# Mutating a minibinder against protein S100

The target is protein S100, from Euarchontoglires.

Target sequence: MATELSQLERSIETIINTFHHYSVRQEPPDSLNQKEFKQLVKKELLNFLKKEKKNDKVINHIMEDLDTNEDKQLSFEEFIVLMARLTEASHEEMHKNAPDDPGHHHGPGLGGSCG

Starting binder sequence: MSKRKFIKIITALGKFGLMLIRESGDEELRRRYLGILEDIMREFRIVIRENPSERLSKRAKRRLRSIIRKLTRATVAIMDFIMRRIAERRAAHQ

Predicted starting complex, target first:
Amino acid sequence: MATELSQLERSIETIINTFHHYSVRQEPPDSLNQKEFKQLVKKELLNFLKKEKKNDKVINHIMEDLDTNEDKQLSFEEFIVLMARLTEASHEEMHKNAPDDPGHHHGPGLGGSCG
Amino acid sequence: MSKRKFIKIITALGKFGLMLIRESGDEELRRRYLGILEDIMREFRIVIRENPSERLSKRAKRRLRSIIRKLTRATVAIMDFIMRRIAERRAAHQ
Repeated sequence: MATELSQLERSIETIINTFHHYSVRQEPPDSLNQKEFKQLVKKELLNFLKKEKKNDKVINHIMEDLDTNEDKQLSFEEFIVLMARLTEASHEEMHKNAPDDPGHHHGPGLGGSCG
Repeated sequence: MSKRKFIKIITALGKFGLMLIRESGDEELRRRYLGILEDIMREFRIVIRENPSERLSKRAKRRLRSIIRKLTRATVAIMDFIMRRIAERRAAHQ
């Protein structure tokens, strides 16, 4: 069936749709202002912010780090940086919880077999 | 931003892009983008080797931010390619 998306394909669609769900009033429509970013983070990324990172100062700092052109807007490109950072952090967490390969902590090199 | 944070971000982006290519199973996607990602990561390694100290100059930071932008642009292009393929499959099913 053409509706049978792979797990990865569904994840990509969800990432894109989630970003656009929160960027409805921006021109271009592929950007988030600070308010929209906070809404996205608090609604969609709650598990990453569960204990110590729910405060608005931390969220604002994350946005400032991602906003590389300093226009107080987060482009879809900058949002993908956030997704990559969260994916890497989740991957690190998985290694702590399931150490089947105790020597495999975190490789700094390109040839990452993670994927 | 610290050198460690740049390394963490760039490594995460590279791994993410590679994961997208590998898990898609699309040979044209791999052919088109695998080399691009590898070239960007090669540039990254050069910048890190040229800047061994923990404190980065403004110039080094600018180069690393450019690398982040290139990786992100490539990743978005990969995602767009995959989404177009999904849309094509949906249209063929309809």

Every structure and binding outcome described here was predicted by computer rather than measured.

Trial 1. K8E reversed a charge on the binder's first helix. The starting design had no reliable placement on the target, so Lys8 had no identifiable partners. Predicted affinity rose, and this variant became the parent. Glu8 formed a salt bridge with target Arg85, which may have helped settle the binder at this stage without being essential.

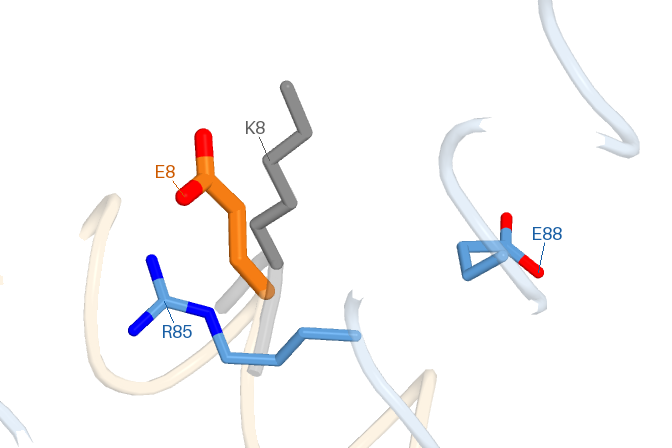
K8E beside target Arg85 and Glu88, with the old side chain in gray, the new one in orange and target residues in blue. The close-ups each come from a single predicted structure, whose polar contacts are dashed; some don't hold up in repeat predictions, and the text doesn't count them.

Trial 2. T72P replaced a threonine on the binder's third helix that rested against target Glu77. The mutation was predicted to be helpful and was kept. Pro72 touched both Glu77 and Val81, while binder Phe16, Arg73 and Met79 gained contacts with target Ile80, Glu77 and Phe76, respectively. Proline tends to disturb helices, so a change in how the helix sat may have mattered more than the ring's own packing.

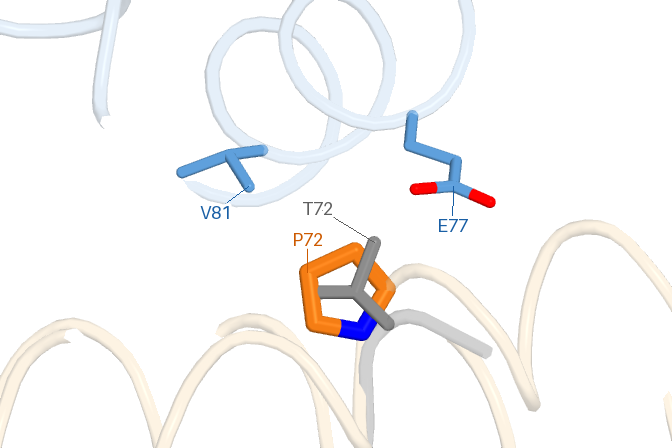
T72P with target Glu77 and Val81.

Trial 3. L13A shortened a first-helix leucine that lay against target Val81 and Ala84. Predicted affinity fell, so Leu13 stayed. Alanine only grazed Ala84, probably leaving this nonpolar patch poorly covered.

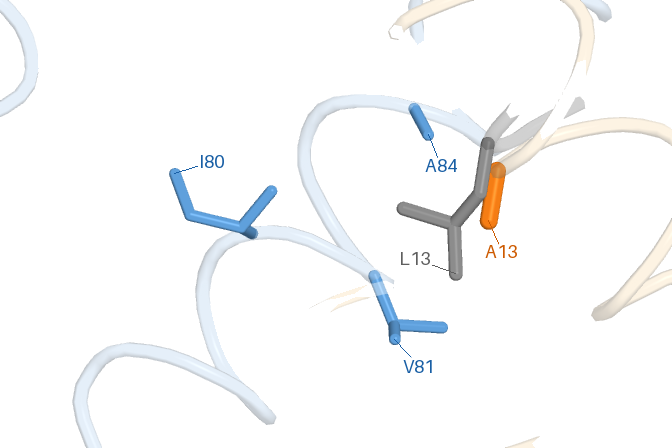
L13A with target Ile80, Val81 and Ala84.

Trial 4. M19L+M79I changed two binder methionines. Met19, on the first helix, touched target Leu8, and Met79, on the third, lay among target Ile12, Ile16, Phe76 and Ile80. The pair was predicted to be very harmful and was dropped. Leu19 still met Leu8, but Ile79 retained only Ile16 and Ile80. New contacts from binder Met1 to target Asp65, and from binder Arg65 to target Thr68 and Glu70, suggested a shifted fit. The loss could not be assigned to either mutation alone.

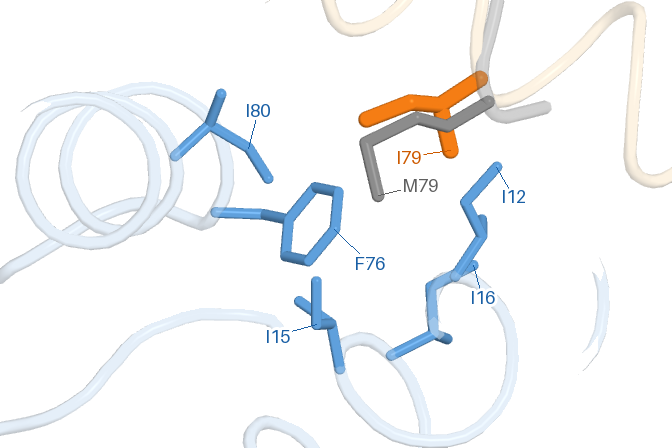
M79I with target Ile12, Ile15, Ile16, Phe76 and Ile80.

Trial 5. I9T put a small polar residue in place of a first-helix isoleucine that leaned on target Arg85. Predicted affinity rose, and the mutation joined the parent. Thr9 made a hydrogen bond to Arg85, whose charged end is probably better matched by a hydroxyl than by a hydrocarbon.

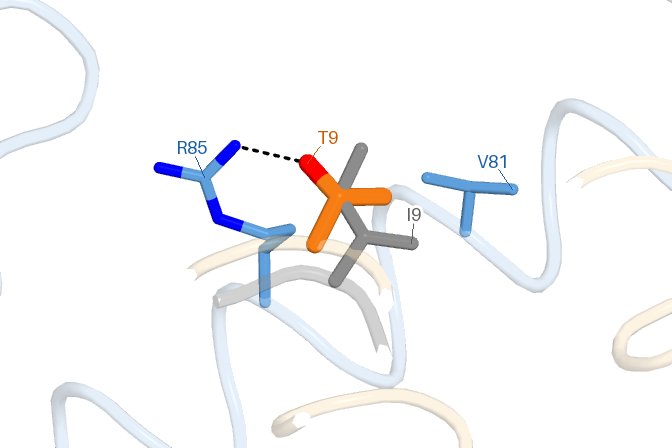
I9T with target Val81 and Arg85.

Trial 6. M19N altered a binder methionine that by now only brushed target Leu8. The change was predicted to be harmless but brought no gain, and the parent stood. Asn19 had no lasting target contact, while binder Phe16 picked up target Met83. Position 19 apparently contributed little in this parent.

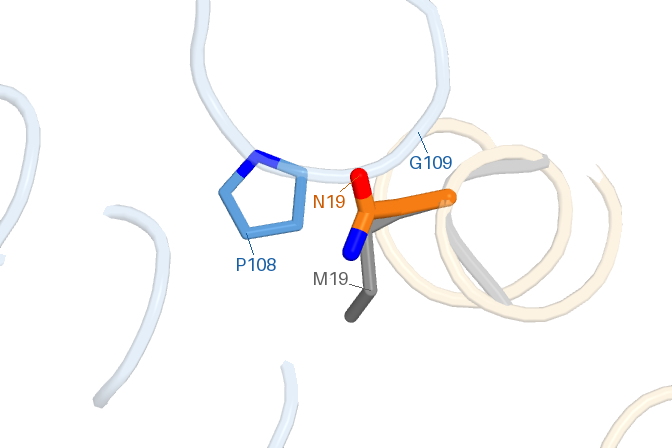
M19N with target Pro108 and Gly109, the old binder overlaid on the new pose.

Trial 7. A12W greatly enlarged a first-helix residue nestled against target Ala84, Arg85 and Glu88. Predicted affinity fell, and the alanine was retained. Trp12 touched the same residues, but binder Glu8 and Thr9 lost their polar links to Arg85. The large ring likely crowded a place where binder and target approach closely.

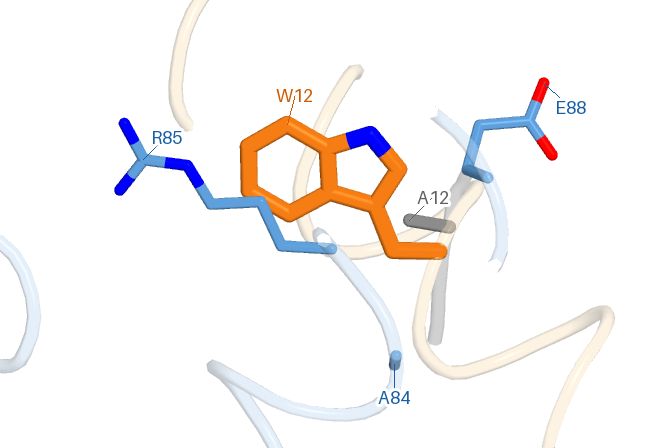
A12W with target Ala84, Arg85 and Glu88.

Trial 8. R89K exchanged a third-helix arginine that formed a salt bridge with target Glu9. Predicted affinity held steady, so Arg89 remained. Lysine made the same bridge, suggesting that either positive side chain can serve here.

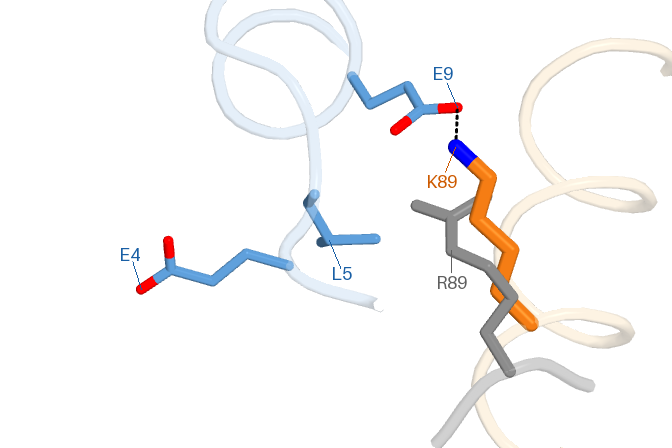
R89K with target Glu4, Leu5 and Glu9.

Trial 9. M79I came alone this time, with binder Met79 touching target Ile12, Ile15, Ile16, Phe76 and Ile80. It was predicted to be harmless, and the parent was unchanged. The shorter, branched isoleucine reached only Ile16 and Ile80, which seemed to suffice. The loss in trial 4 may therefore have come from M19L or from the combination, although that parent also lacked Thr9.

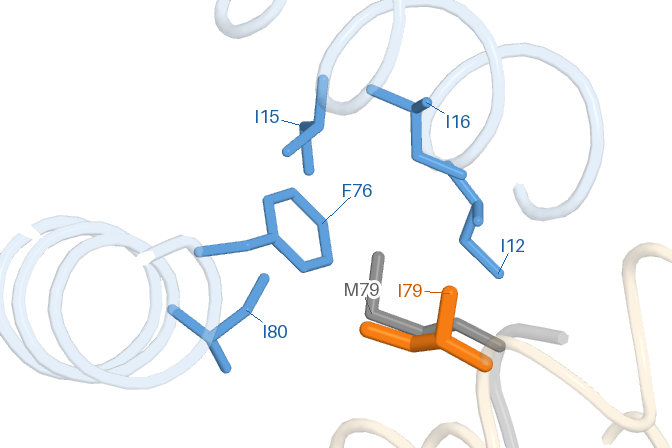
M79I among target Ile12, Ile15, Ile16, Phe76 and Ile80.

Trial 10. H93W enlarged a histidine at the end of the third helix that lightly touched target Met1 and Thr3. There was no clear change in predicted affinity, and the mutation was left behind. Trp93 lay against target Ala2 and Thr3, and binder Val76 gained target Ile80. Packing on a likely mobile chain end may offer little.

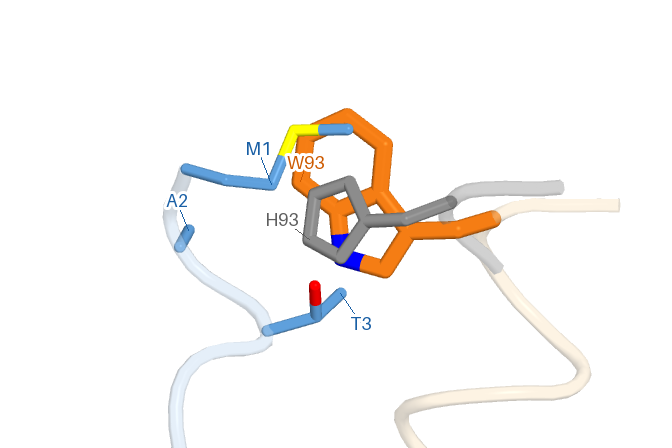
H93W with target Met1, Ala2 and Thr3.

Trial 11. V76M lengthened a third-helix valine seated against target Phe76 and Glu77. The mutation was predicted to be harmful and was not kept. Met76 held both contacts and added target Ile80, but binder Leu13 lost its own contact with Ile80. The longer chain may have disturbed the packing around it.

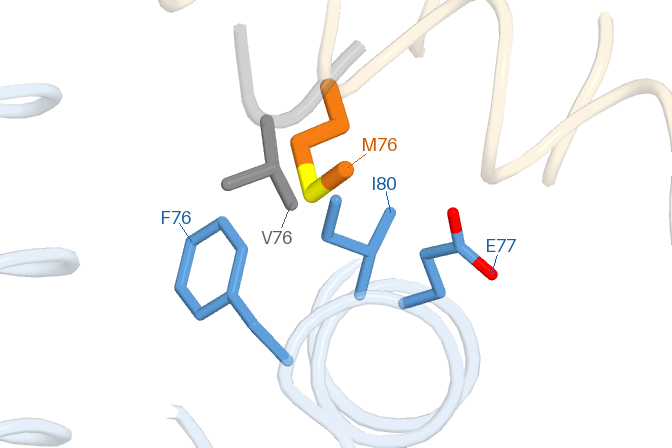
V76M with target Phe76, Glu77 and Ile80.

Trial 12. P72G removed the binder ring that touched target Glu77 and Val81. Predicted affinity stayed about level, and Pro72 remained in the parent. Gly72 scarcely reached Glu77, so the proline's contacts looked dispensable. Both residues favor helices poorly, which fits the idea that trial 2 worked through the backbone or through removing threonine.

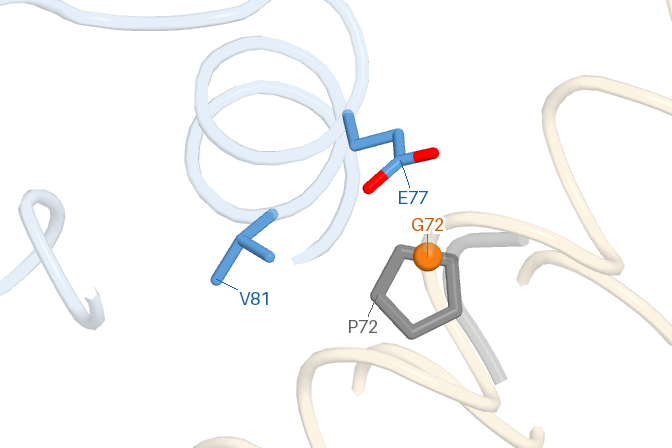
P72G with target Glu77 and Val81.

Trial 13. V76S placed a small polar residue where the binder's valine met target Phe76 and Glu77. Predicted affinity fell sharply, and the variant was discarded. Ser76 made only glancing contact with Phe76, Glu77 and Ile80. It probably left a gap and put a hydroxyl in largely nonpolar surroundings.

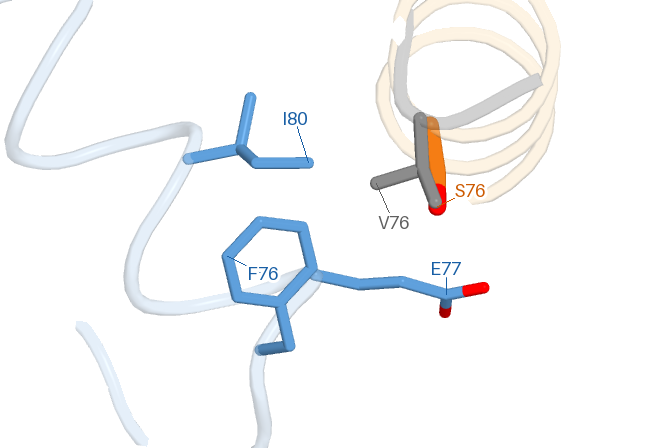
V76S with target Phe76, Glu77 and Ile80.

Trial 14. V76W put a large aromatic residue at the same binder position, where valine contacted target Phe76 and Glu77. This was predicted to be very harmful, so Val76 stayed. Trp76 reached target Ile16, Phe76 and Ile80 but lost Glu77. Together with methionine and serine, it suggested a site that needs a side chain both compact and nonpolar.

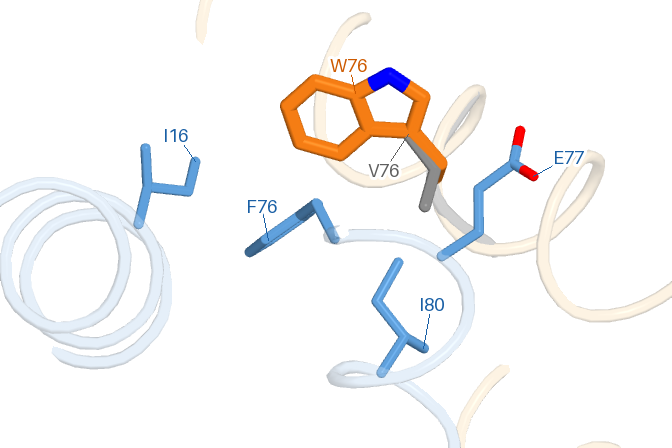
V76W with target Ile16, Phe76, Glu77 and Ile80.

Trial 15. E8R restored a positive charge where binder Glu8 paired with target Arg85. The reversal was predicted to be harmless, though it was not adopted. Arg8 only skimmed target Glu88, binder Thr9 lost its hydrogen bond to Arg85, and binder Leu13 lost target Ile80. The contacts do not explain this tolerance, but the salt bridge appeared unnecessary in this parent.

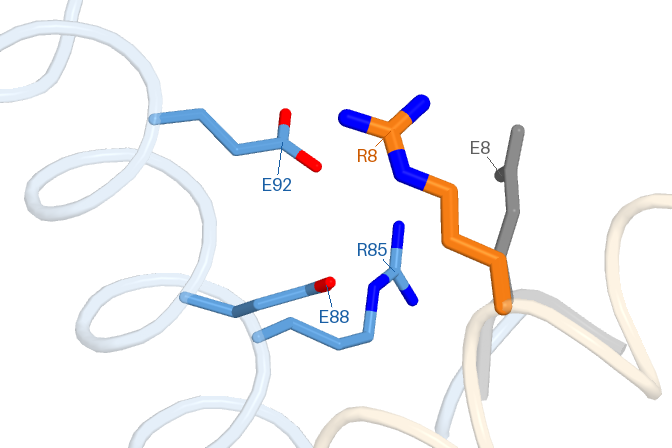
E8R with target Arg85, Glu88 and Glu92.

Trial 16. R45V changed an arginine on the binder's second helix that had no consistent contact with the target. A steep fall in predicted affinity followed, and Arg45 was retained. Val45 also stayed clear of the target, yet the bridge from binder Glu8 to target Arg85 disappeared. Given trial 15, that loss is a poor explanation. An effect on the binder's own fold is possible, since valine suits helices less well than arginine does.

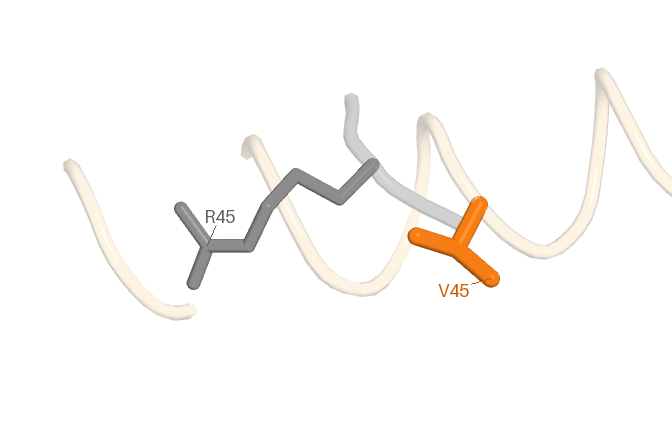
R45V with the old binder overlaid on the new pose and no target residue near enough to draw.

Trial 17. I82S replaced a third-helix isoleucine that pressed against target Ile12. Predicted affinity fell, leaving the parent as it was. Ser82 hardly reached Ile12, and new contacts from binder Phe16 to target Met83 and from binder Leu20 to target Leu8 apparently did not make up for the lost hydrophobic packing.

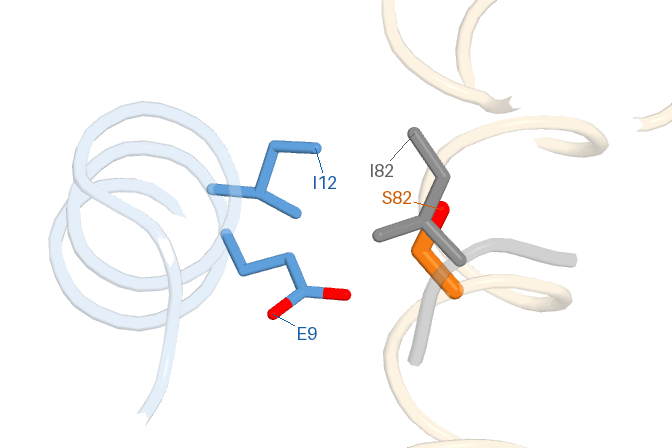
I82S with target Glu9 and Ile12.

Trial 18. K15H+I86A changed both contacting helices of the binder. Lys15, on the first, lay against target Glu88 and formed a salt bridge with it, while Ile86, on the third, touched target Leu5 and Glu9. The pair was predicted to be helpful and was kept. His15 packed against Glu88 and hydrogen-bonded to it, and Ala86 retained only Glu9. Binder Met83 gained target Glu9 and lost Ile16, binder Leu13 lost target Ile80, and binder Arg90 lost its bridge to target Glu13. The helices may have settled into a better fit, but neither mutation was tested alone.

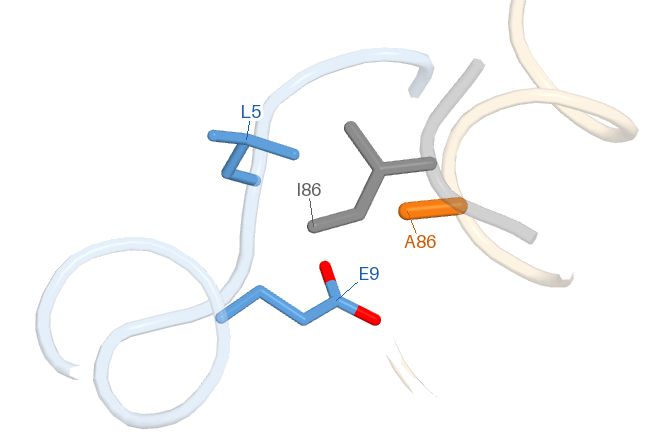
I86A with target Leu5 and Glu9.

The best design overall was that of trial 18, carrying K8E+I9T+K15H+T72P+I86A. Its predicted affinity was far above that of the start, and its interface was modelled with confidence.

Final binder sequence: MSKRKFIETITALGHFGLMLIRESGDEELRRRYLGILEDIMREFRIVIRENPSERLSKRAKRRLRSIIRKLPRATVAIMDFIMRRAAERRAAHQ

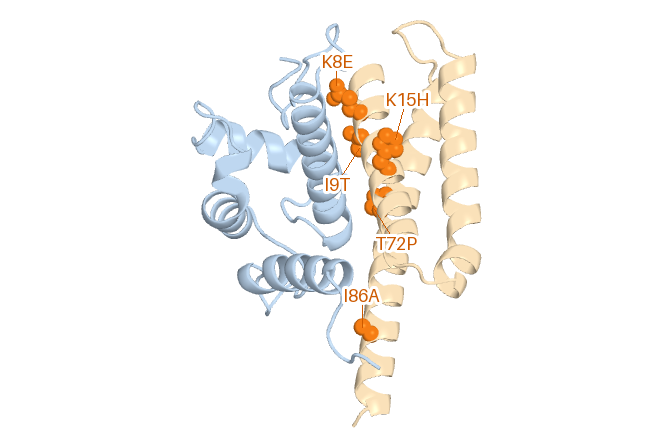
The whole final complex, with the target in pale blue, the binder in pale orange and side chains that differ from the start as orange spheres.

The predictions favor a binder that meets this target with two helices, nonpolar in the middle of the interface and polar at its edges. On the first helix, they favor a small Ala12 close to target Ala84 and Arg85, and a larger hydrophobic Leu13 over target Val81 and Ala84, with binder Phe16 alongside. Binder Thr9 and His15 supply hydrogen bonds to target Arg85 and Glu88. Salt bridges join binder Lys5 to target Asp65 and binder Glu8 to target Arg85, though the latter could be given up.

On the third helix, the predictions favor a compact, nonpolar Val76 against target Phe76 and a hydrophobic Ile82 against target Ile12. There is more freedom elsewhere on the binder: proline or glycine at 72, methionine or isoleucine at 79, and arginine or lysine at 89, facing target Glu9. Ala86 is supported only together with His15. The changes to avoid, by these predictions, are added bulk at binder positions 12 and 76, alanine at 13, serine at 76 or 82, the M19L+M79I pair, and valine at 45, even though that position lies outside the interface.